Substitutions in an Antibody Fv Modelled Against a Pseudomonas EthD Domain

The target is an EthD domain-containing protein from Pseudomonas: MFTVAFMFRRKPGLSRETFDALYEAHREVMTRESRGLVSYVQYPTRAVADVGGIVCNAGATTYDALSIYTYHCEADAVFTTQRVAVVEDSERFIDFSSMVTLAVNAHTVVEA

The starting antibody Fv, with each chain numbered sequentially: VH: DVQLKQSGPGLVQPSQSLSITCTVSGFSQDELDVHWVRQSPGKGLEWLGVIWTSGPLNYNAAFISRLTISKDNSKSQVFFKMNSLQANDTGIYYCGRHYDDDGKGYWGQGTSVTVSS VL: DIQMTQTTSSLSASLGDRVTISCRASQDIGGYLNWYQQKPDGTVKLLIYYASKLQSGVPSRFSGSGSGTDYSLTISNLEQEDIATYFCQQIYIFPLTFGGGTKLEIK

Backbone model:
């Protein structure tokens, strides 16, 4: 298993509504075009006012989404990131200059 | 109409750098993804890389150590630079767009490059 | 890297003929394939994208078909202006590799 997290801002000039729509459409693209995809979870961020008193960053420095992908192996993740269809769809809504990429290990402490 | 016009020198000495400018017209600044391709007698058509509208790059690994692609969106220009040219880099270099939302792909006129001493 | 093979490097045909040019990928590319026309003067035009979609302004006598590893470009009712070299390119995974080309000549 190989898990990678991407945290990013929307492409400059996009409204939040347009970003959310393109991010949702990205679900189908990744389901179709990925190799070895085990799980994919999208976390579009919420406005700071919706966080109920948790101190968060606000304004232009806040991120618009967190995506977490799990692949069968690292080679499948690398293969997927080199797919033209994946890069093209991502470029429609992601500000790549903002993107933070982390390879992570999952430890589930409490299940829903 | 969309046009890609290329400029740059045609003769390059061995070990020198090649610089080509691709100027894109008929598109908005938001549609400035540009691919680079060359054609040589020994290797046919080779894809060299792409620069995406927002700035990310994908390079052909065979060229990554000596190839730099950059752009200026405000001028609708994409810049191609390849270092350390040798005789087998002789060929025709193209910039192009392979696809957009309305199904239109376009190529520049080509830049003939001869590497000679 | 995905290798693209056009086994026919040169093809002769008569005006009005139906011509088919083949292209094979070394692995399944899911229809992510373009066809290009290069005229003798070096100008290159996109004809077909995503295996079968006709580029704007390209005559309807051009068509593309195929899936998986096997693709073809068909020119119906061959005209003098169709003298060119035709290239396939996979657009599935980087690097975006080309076939070796098929030169079409009129008898």
């Amino acid at each position: 298993m190989f898990t990678v997290a991407f945290m990013f801002r929307r492409k400059p000039g996009l409204s939040r509504e347009t970003f959310d729509a393109l991010y949702e459409a990205h679900r189908e693209v990744m389901t179709r075009e990925s190799r070895g995809l085990v799980s994919y979870v999208q976390y579009p961020t919420r406005a700071v006012a919706d966080v109920g008193g948790i101190v968060c960053n606000a304004g232009a420095t806040t991120y618009d989404a967190l995506s977490i992908y799990t692949y069968h192996c690292e080679a499948d993740a690398v293969f997927t990131t080199q797919r033209v269809a994946v890069v093209e769809d991502s470029e429609r809504f992601i500000d790549f200059s903002s993107m933070v990429t982390l390879a992570v290990n999952a430890h589930t402490v409490v299940e829903a | 109409d969309v046009q890609l016009k290329q400029s740059g020198p045609g003769l390059v000495q061995p070990s020198q750098s090649l610089s080509i400018t691709c100027t894109v017209s008929g598109f908005s600044q938001d549609e400035l993804d540009v691919h680079w391709v060359r054609q040589s007698p020994g290797k046919g058509l080779e894809w060299l890389g792409v620069i995406w509208t927002s700035g990310p790059l994908n390079y052909n690994a065979a060229f990554i150590s000596r190839l730099t692609i950059s752009k200026d969106n405000s001028k609708s220009q994409v810049f191609f630079k390849m270092n350390s040219l040798q005789a087998n880099d002789t060929g025709i270099y193209y910039c192009g767009r392979h696809y957009d939302d309305d199904g239109k792909g376009y190529w520049g006129q080509g830049t003939s490059v001869t590497v000679s001493s | 890297d995905i290798q693209m093979t056009q086994t026919t490097s040169s093809l002769s045909a008569s005006l009005g003929d139906r011509v088919t040019i083949s292209c094979r990928a070394s692995q399944d590319i899911g229809g992510y394939l373009n066809w290009y026309q290069q005229k003798p003067d070096g100008t290159v035009k996109l004809l077909i994208y995503y295996a079968s979609k006709l580029q704007s302004g390209v005559p309807s006598r051009f068509s593309g078909s195929g899936s998986g590893t096997d693709y073809s470009l068909t020119i119906s009712n061959l005209e003098q202006e169709d003298i060119a070299t035709y290239f396939c390119q996979q657009i599935y995974i980087f690097p975006l590799t080309f076939g070796g080309g098929t030169k079409l000549e009129i008898k």

The structures and binding effects described here, however plausible, are computed predictions and not measurements.

Incorporating heavy-chain D33N and T53D is predicted to boost affinity. In CDR-H2, T53 only grazes target E91, whereas D53 forms a salt bridge with target K11, despite lying near the like charge of E91. In CDR-H1, N33 removes a negative charge and lightly touches E91. Either substitution could account for the gain, and the pair becomes the baseline.

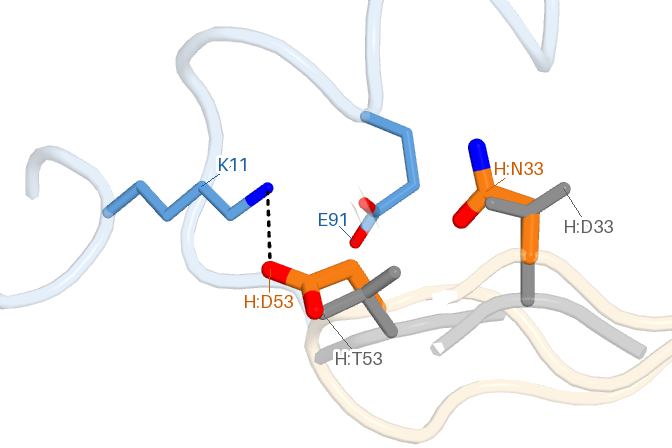
Heavy-chain T53D and D33N near target K11 and E91, with old side chains gray, new ones orange and target residues blue. Each close-up shows one of several predicted models, with close polar atoms joined by dashes; some don't hold up in repeat predictions, and the text doesn't count them.

Predicted affinity following heavy-chain D101Y and light-chain F94K turns out much lower. In CDR-L3, F94 packs against target Q82, V84 and V87 and shares a backbone hydrogen bond with Q82. K94 keeps only the Q82 packing, while Y101 merely brushes target E88. Trading an aromatic ring for a charge beside two valines is the likelier cause, though the pair cannot be separated.

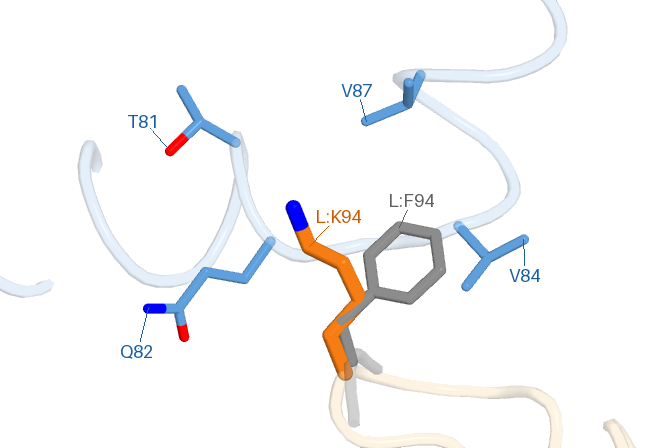
Light-chain F94K with target T81, Q82, V84 and V87.

The short prediction for light-chain Y92K: much worse binding. Y92, also in CDR-L3, rests against target F79 and R83 and hydrogen-bonds through the backbone to R83 and V84. Lysine keeps those bonds but loses F79 and brings a positive charge close to R83, both plausible costs.

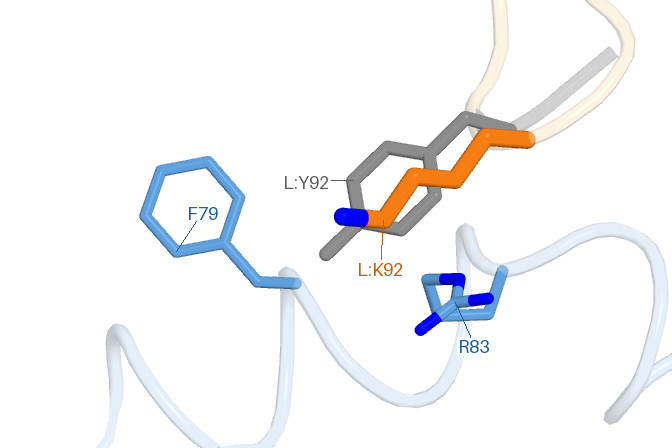
Light-chain Y92K with target F79 and R83.

Incorporating heavy-chain S54I is expected to leave affinity about the same. S54 hydrogen-bonds to target E91, while isoleucine instead packs against target K11 and P12. The new packing may offset the lost bonds, or those bonds may contribute little. The baseline keeps serine.

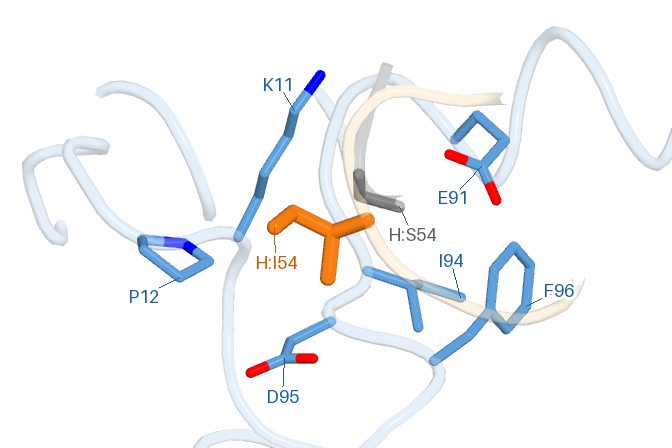
Heavy-chain S54I with target K11, P12, E91, I94, D95 and F96.

Modelled affinity following light-chain Y92H comes out lower. Histidine preserves the backbone bonds and the packing on target R83, and adds a hydrogen bond to that arginine. Its smaller ring no longer packs against target F79, however, which suggests that an extra polar contact cannot replace the aromatic one.

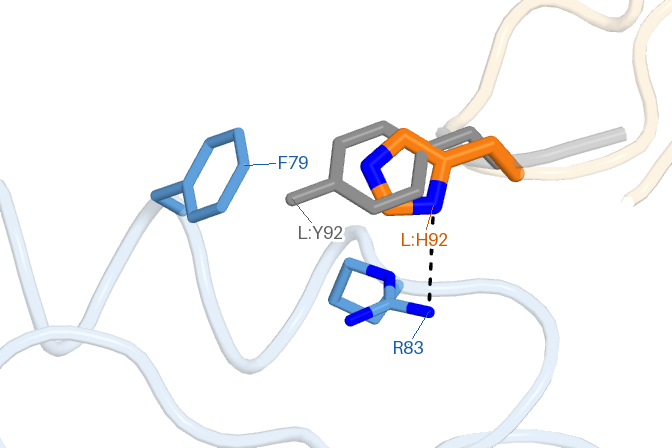
Light-chain Y92H with target F79 and R83.

For light-chain Y32F with F94V, the prediction is much worse binding. In the baseline, Y32 of CDR-L1 hydrogen-bonds to target E33 and lies against target A85. Phenylalanine lacks the hydroxyl for that bond, and valine offers far less surface than F94. The variant cannot be placed reliably on the target, so its contacts are unknown and neither substitution can be singled out.

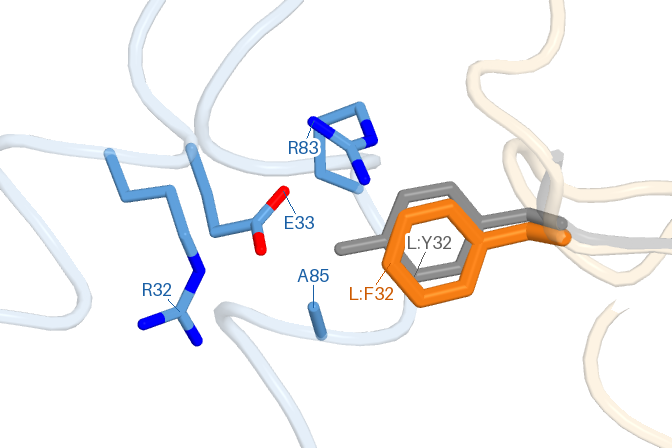
Light-chain Y32F, overlaid on the baseline pose, with target R32, E33, R83 and A85.

Incorporating heavy-chain D101L is predicted to raise affinity. D101, in CDR-H3, has no stable target contact in the baseline, whereas leucine packs against target A85. A nonpolar side chain probably suits this small hydrophobic surface better than an acid, especially with target E88 nearby. Heavy-chain W52 and S54 also gain contacts with target F96. This variant becomes the baseline.

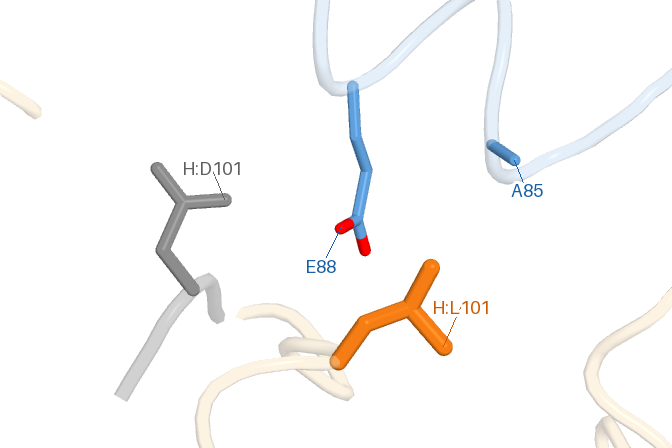
Heavy-chain D101L with target A85 and E88, the earlier binder overlaid on the variant's pose.

Computed affinity following light-chain F94Q turns out much lower. Glutamine retains the backbone hydrogen bond to target Q82 but gives up the packing on Q82, V84 and V87. Light-chain L96 picks up contact with V84, evidently without making up the loss. This single substitution points to the phenylalanine ring as an anchor of the interface.

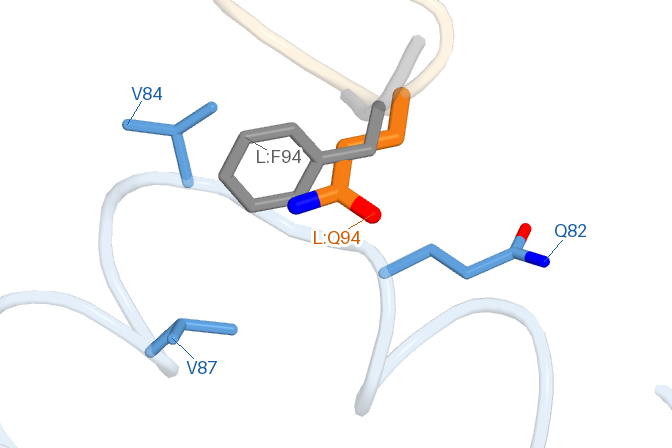
Light-chain F94Q with target Q82, V84 and V87.

In short, heavy-chain N33D with light-chain I93L is expected to bind worse. L93 touches the same target residues as I93, namely F79, Q82 and R83. D33 restores a negative charge near target E88 and E91, and heavy-chain W52 and S54 lose their contacts with target F96. Repulsion is a reasonable explanation, although leucine's different shape may also contribute.

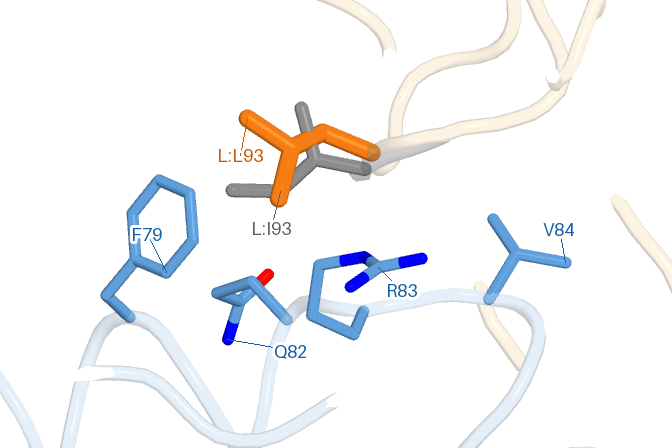
Light-chain I93L with target F79, Q82, R83 and V84.

Incorporating light-chain Y92R and F94L is predicted to reduce affinity sharply. Both aromatic rings of CDR-L3 disappear together, and no dependable binding arrangement emerges. Arginine could repel target R83, and leucine may cover target V84 and V87 less well, but there are no modelled contacts to support either idea.

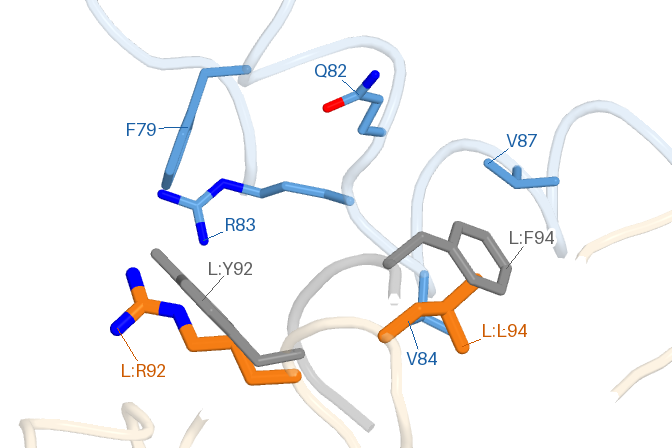
Light-chain Y92R and F94L with target F79, Q82, R83, V84 and V87.

Predicted affinity following light-chain Y92E is much lower. Glutamate forms a salt bridge with target R83 and keeps the backbone bond to target V84, but loses the backbone bond to R83 and the packing on F79 and R83. Since both charges fare poorly here, tyrosine's broad contact surface seems to matter more than charge pairing.

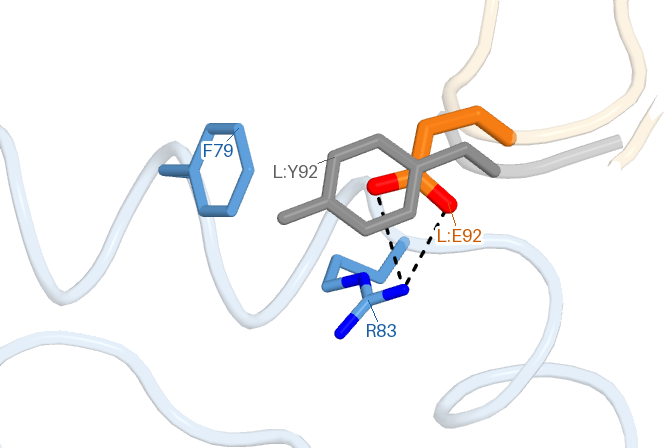
Light-chain Y92E with target F79 and R83.

The short prediction for light-chain Y92A: far weaker binding. Of the tyrosine's contacts, only the backbone bond to target V84 survives. Alanine introduces neither charge nor bulk, so the result suggests that losing the tyrosine side chain is costly in itself.

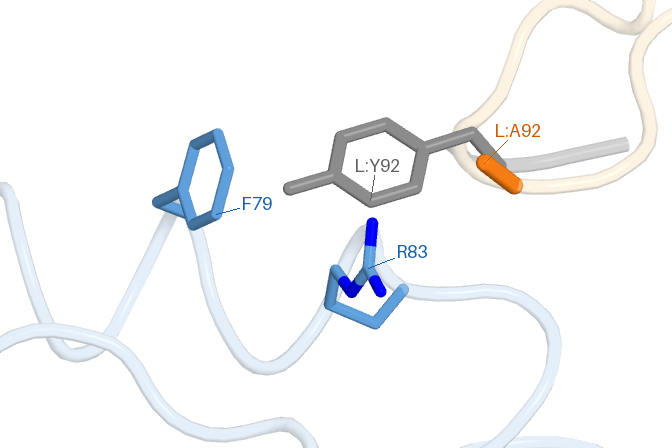
Light-chain Y92A with target F79 and R83.

Incorporating heavy-chain S54A is not expected to alter affinity appreciably. Serine's hydrogen bonds to target E91 and F96 and its packing on target D95 and F96 give way to a contact with target K11. With isoleucine also tolerated, those serine contacts appear dispensable. The baseline is unchanged.

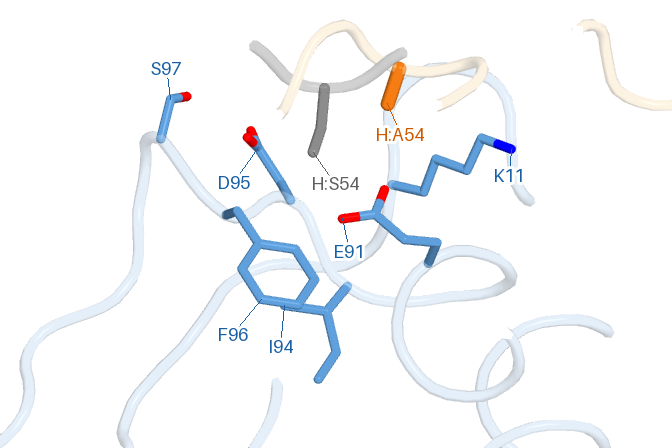
Heavy-chain S54A with target K11, E91, I94, D95, F96 and S97.

Modelled affinity following heavy-chain D102E and light-chain F94Q turns out lower. Q94 again keeps its backbone bond while losing the packing on target Q82, V84 and V87. D102 only skims target R92, and E102 has no lasting contact. The drop is milder than with F94Q alone, a difference the contacts do not explain.

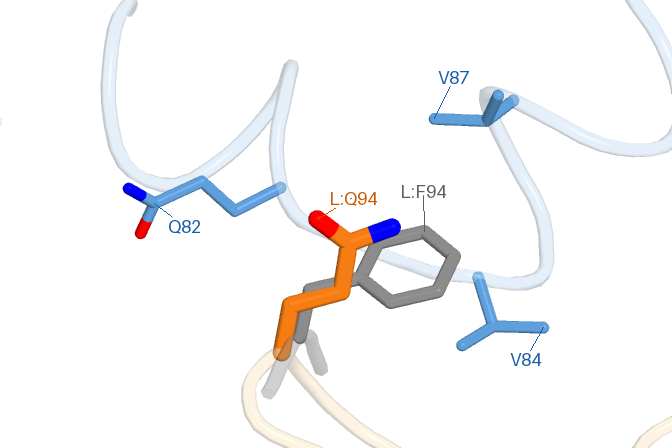
Light-chain F94Q with target Q82, V84 and V87.

For heavy-chain P56I, the prediction is better binding. Proline in CDR-H2 touches target F96, while isoleucine packs against both F96 and E91. Its branched hydrocarbon probably covers this surface more fully, and removing proline may also relax the loop. Light-chain L96 gains contact with target V84, although heavy-chain W52 and D53 lose some contacts. This variant becomes the baseline.

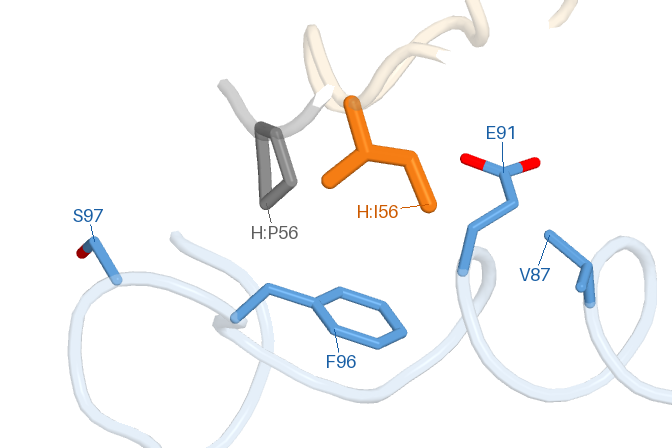
Heavy-chain P56I with target V87, E91, F96 and S97.

Incorporating heavy-chain H98S is predicted to leave affinity essentially unchanged. Neither histidine nor serine at this CDR-H3 position holds a consistent contact with the target, which fits the neutral result. The baseline keeps H98.

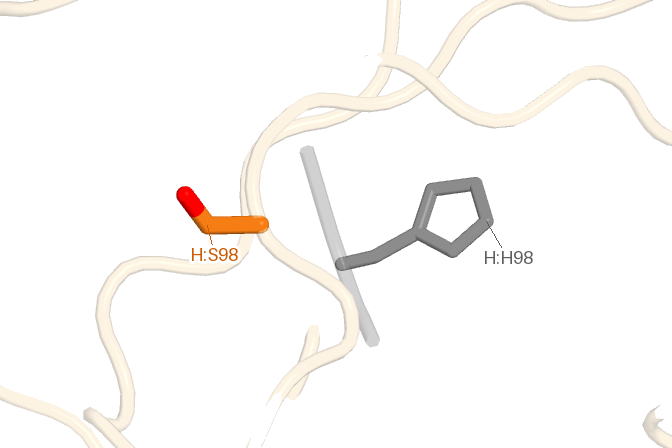
Heavy-chain H98S, the baseline overlaid on the variant's pose, with no target residue close enough to draw.

Computed affinity following heavy-chain N58R and light-chain I91E comes out lower. E91 of the light chain packs against target V84, which I91 only grazes, but it also places an acid near target E88. R58 touches the target only lightly, and light-chain F94 and L96 lose some packing. Repulsion may contribute, but either substitution could be responsible.

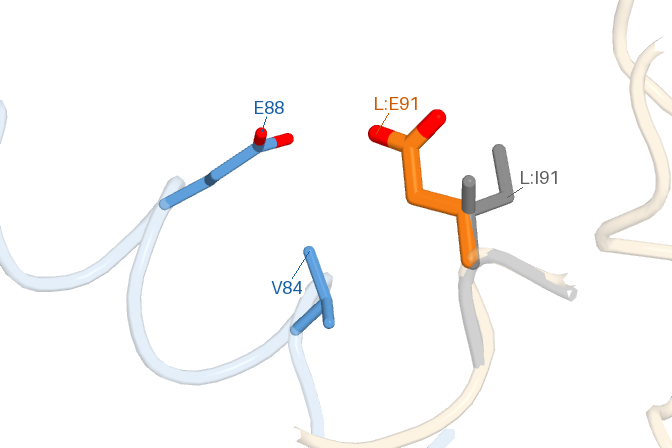
Light-chain I91E with target V84 and E88.

In short, heavy-chain N58R alone is expected to bind worse. N58, in CDR-H2, just reaches target V87, while arginine hydrogen-bonds to the backbone of target T81. Light-chain L96 again loses target V84, though heavy-chain Y99 gains it, so the contacts give no clear cause. Arginine alone could therefore account for the preceding variant's decline.

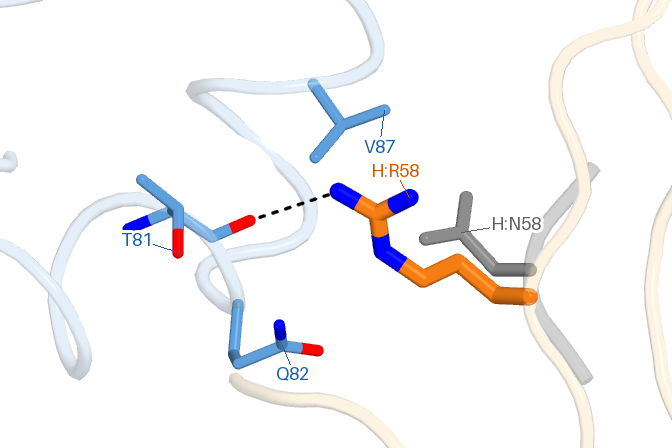
Heavy-chain N58R with target T81, Q82 and V87.

The best design carries heavy-chain D33N, T53D, P56I and D101L, with the light chain unchanged. It is predicted to bind far better than the starting antibody, through a confidently modelled interface.

Its sequence is: VH: DVQLKQSGPGLVQPSQSLSITCTVSGFSQDELNVHWVRQSPGKGLEWLGVIWDSGILNYNAAFISRLTISKDNSKSQVFFKMNSLQANDTGIYYCGRHYDLDGKGYWGQGTSVTVSS VL: DIQMTQTTSSLSASLGDRVTISCRASQDIGGYLNWYQQKPDGTVKLLIYYASKLQSGVPSRFSGSGSGTDYSLTISNLEQEDIATYFCQQIYIFPLTFGGGTKLEIK

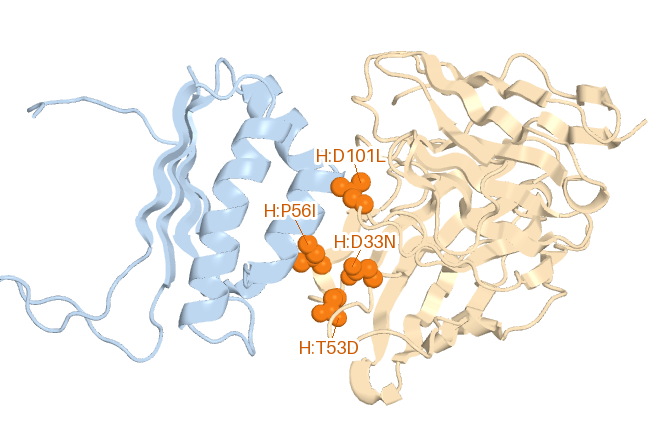
The final complex, with the target pale blue, the binder pale orange and the substituted side chains as orange spheres.

The predictions favor a binder that covers the largely helical target surface from F79 to F96 with aromatic and aliphatic side chains. Light-chain CDR-L3 appears central, with tyrosine at 92 against target F79 and R83, and phenylalanine at 94 against target Q82, V84 and V87. Light-chain I93 and L96 add packing, and Y32 hydrogen-bonds to target E33, though none is tested alone.

On the heavy chain, the models favor leucine at 101 against target A85 and E88, and isoleucine at 56 against target E91 and F96, alongside the untested W52 on target V87, E88 and E91. Neutral N33 and an acidic D53 facing target K11 are favored as a pair, while positions 54 and 98 tolerate the substitutions tried. The predictions argue against replacing either CDR-L3 aromatic, even to gain a salt bridge, and against arginine at heavy-chain 58. More tentatively, they discourage added acids near target E88 and E91 that have no positive partner.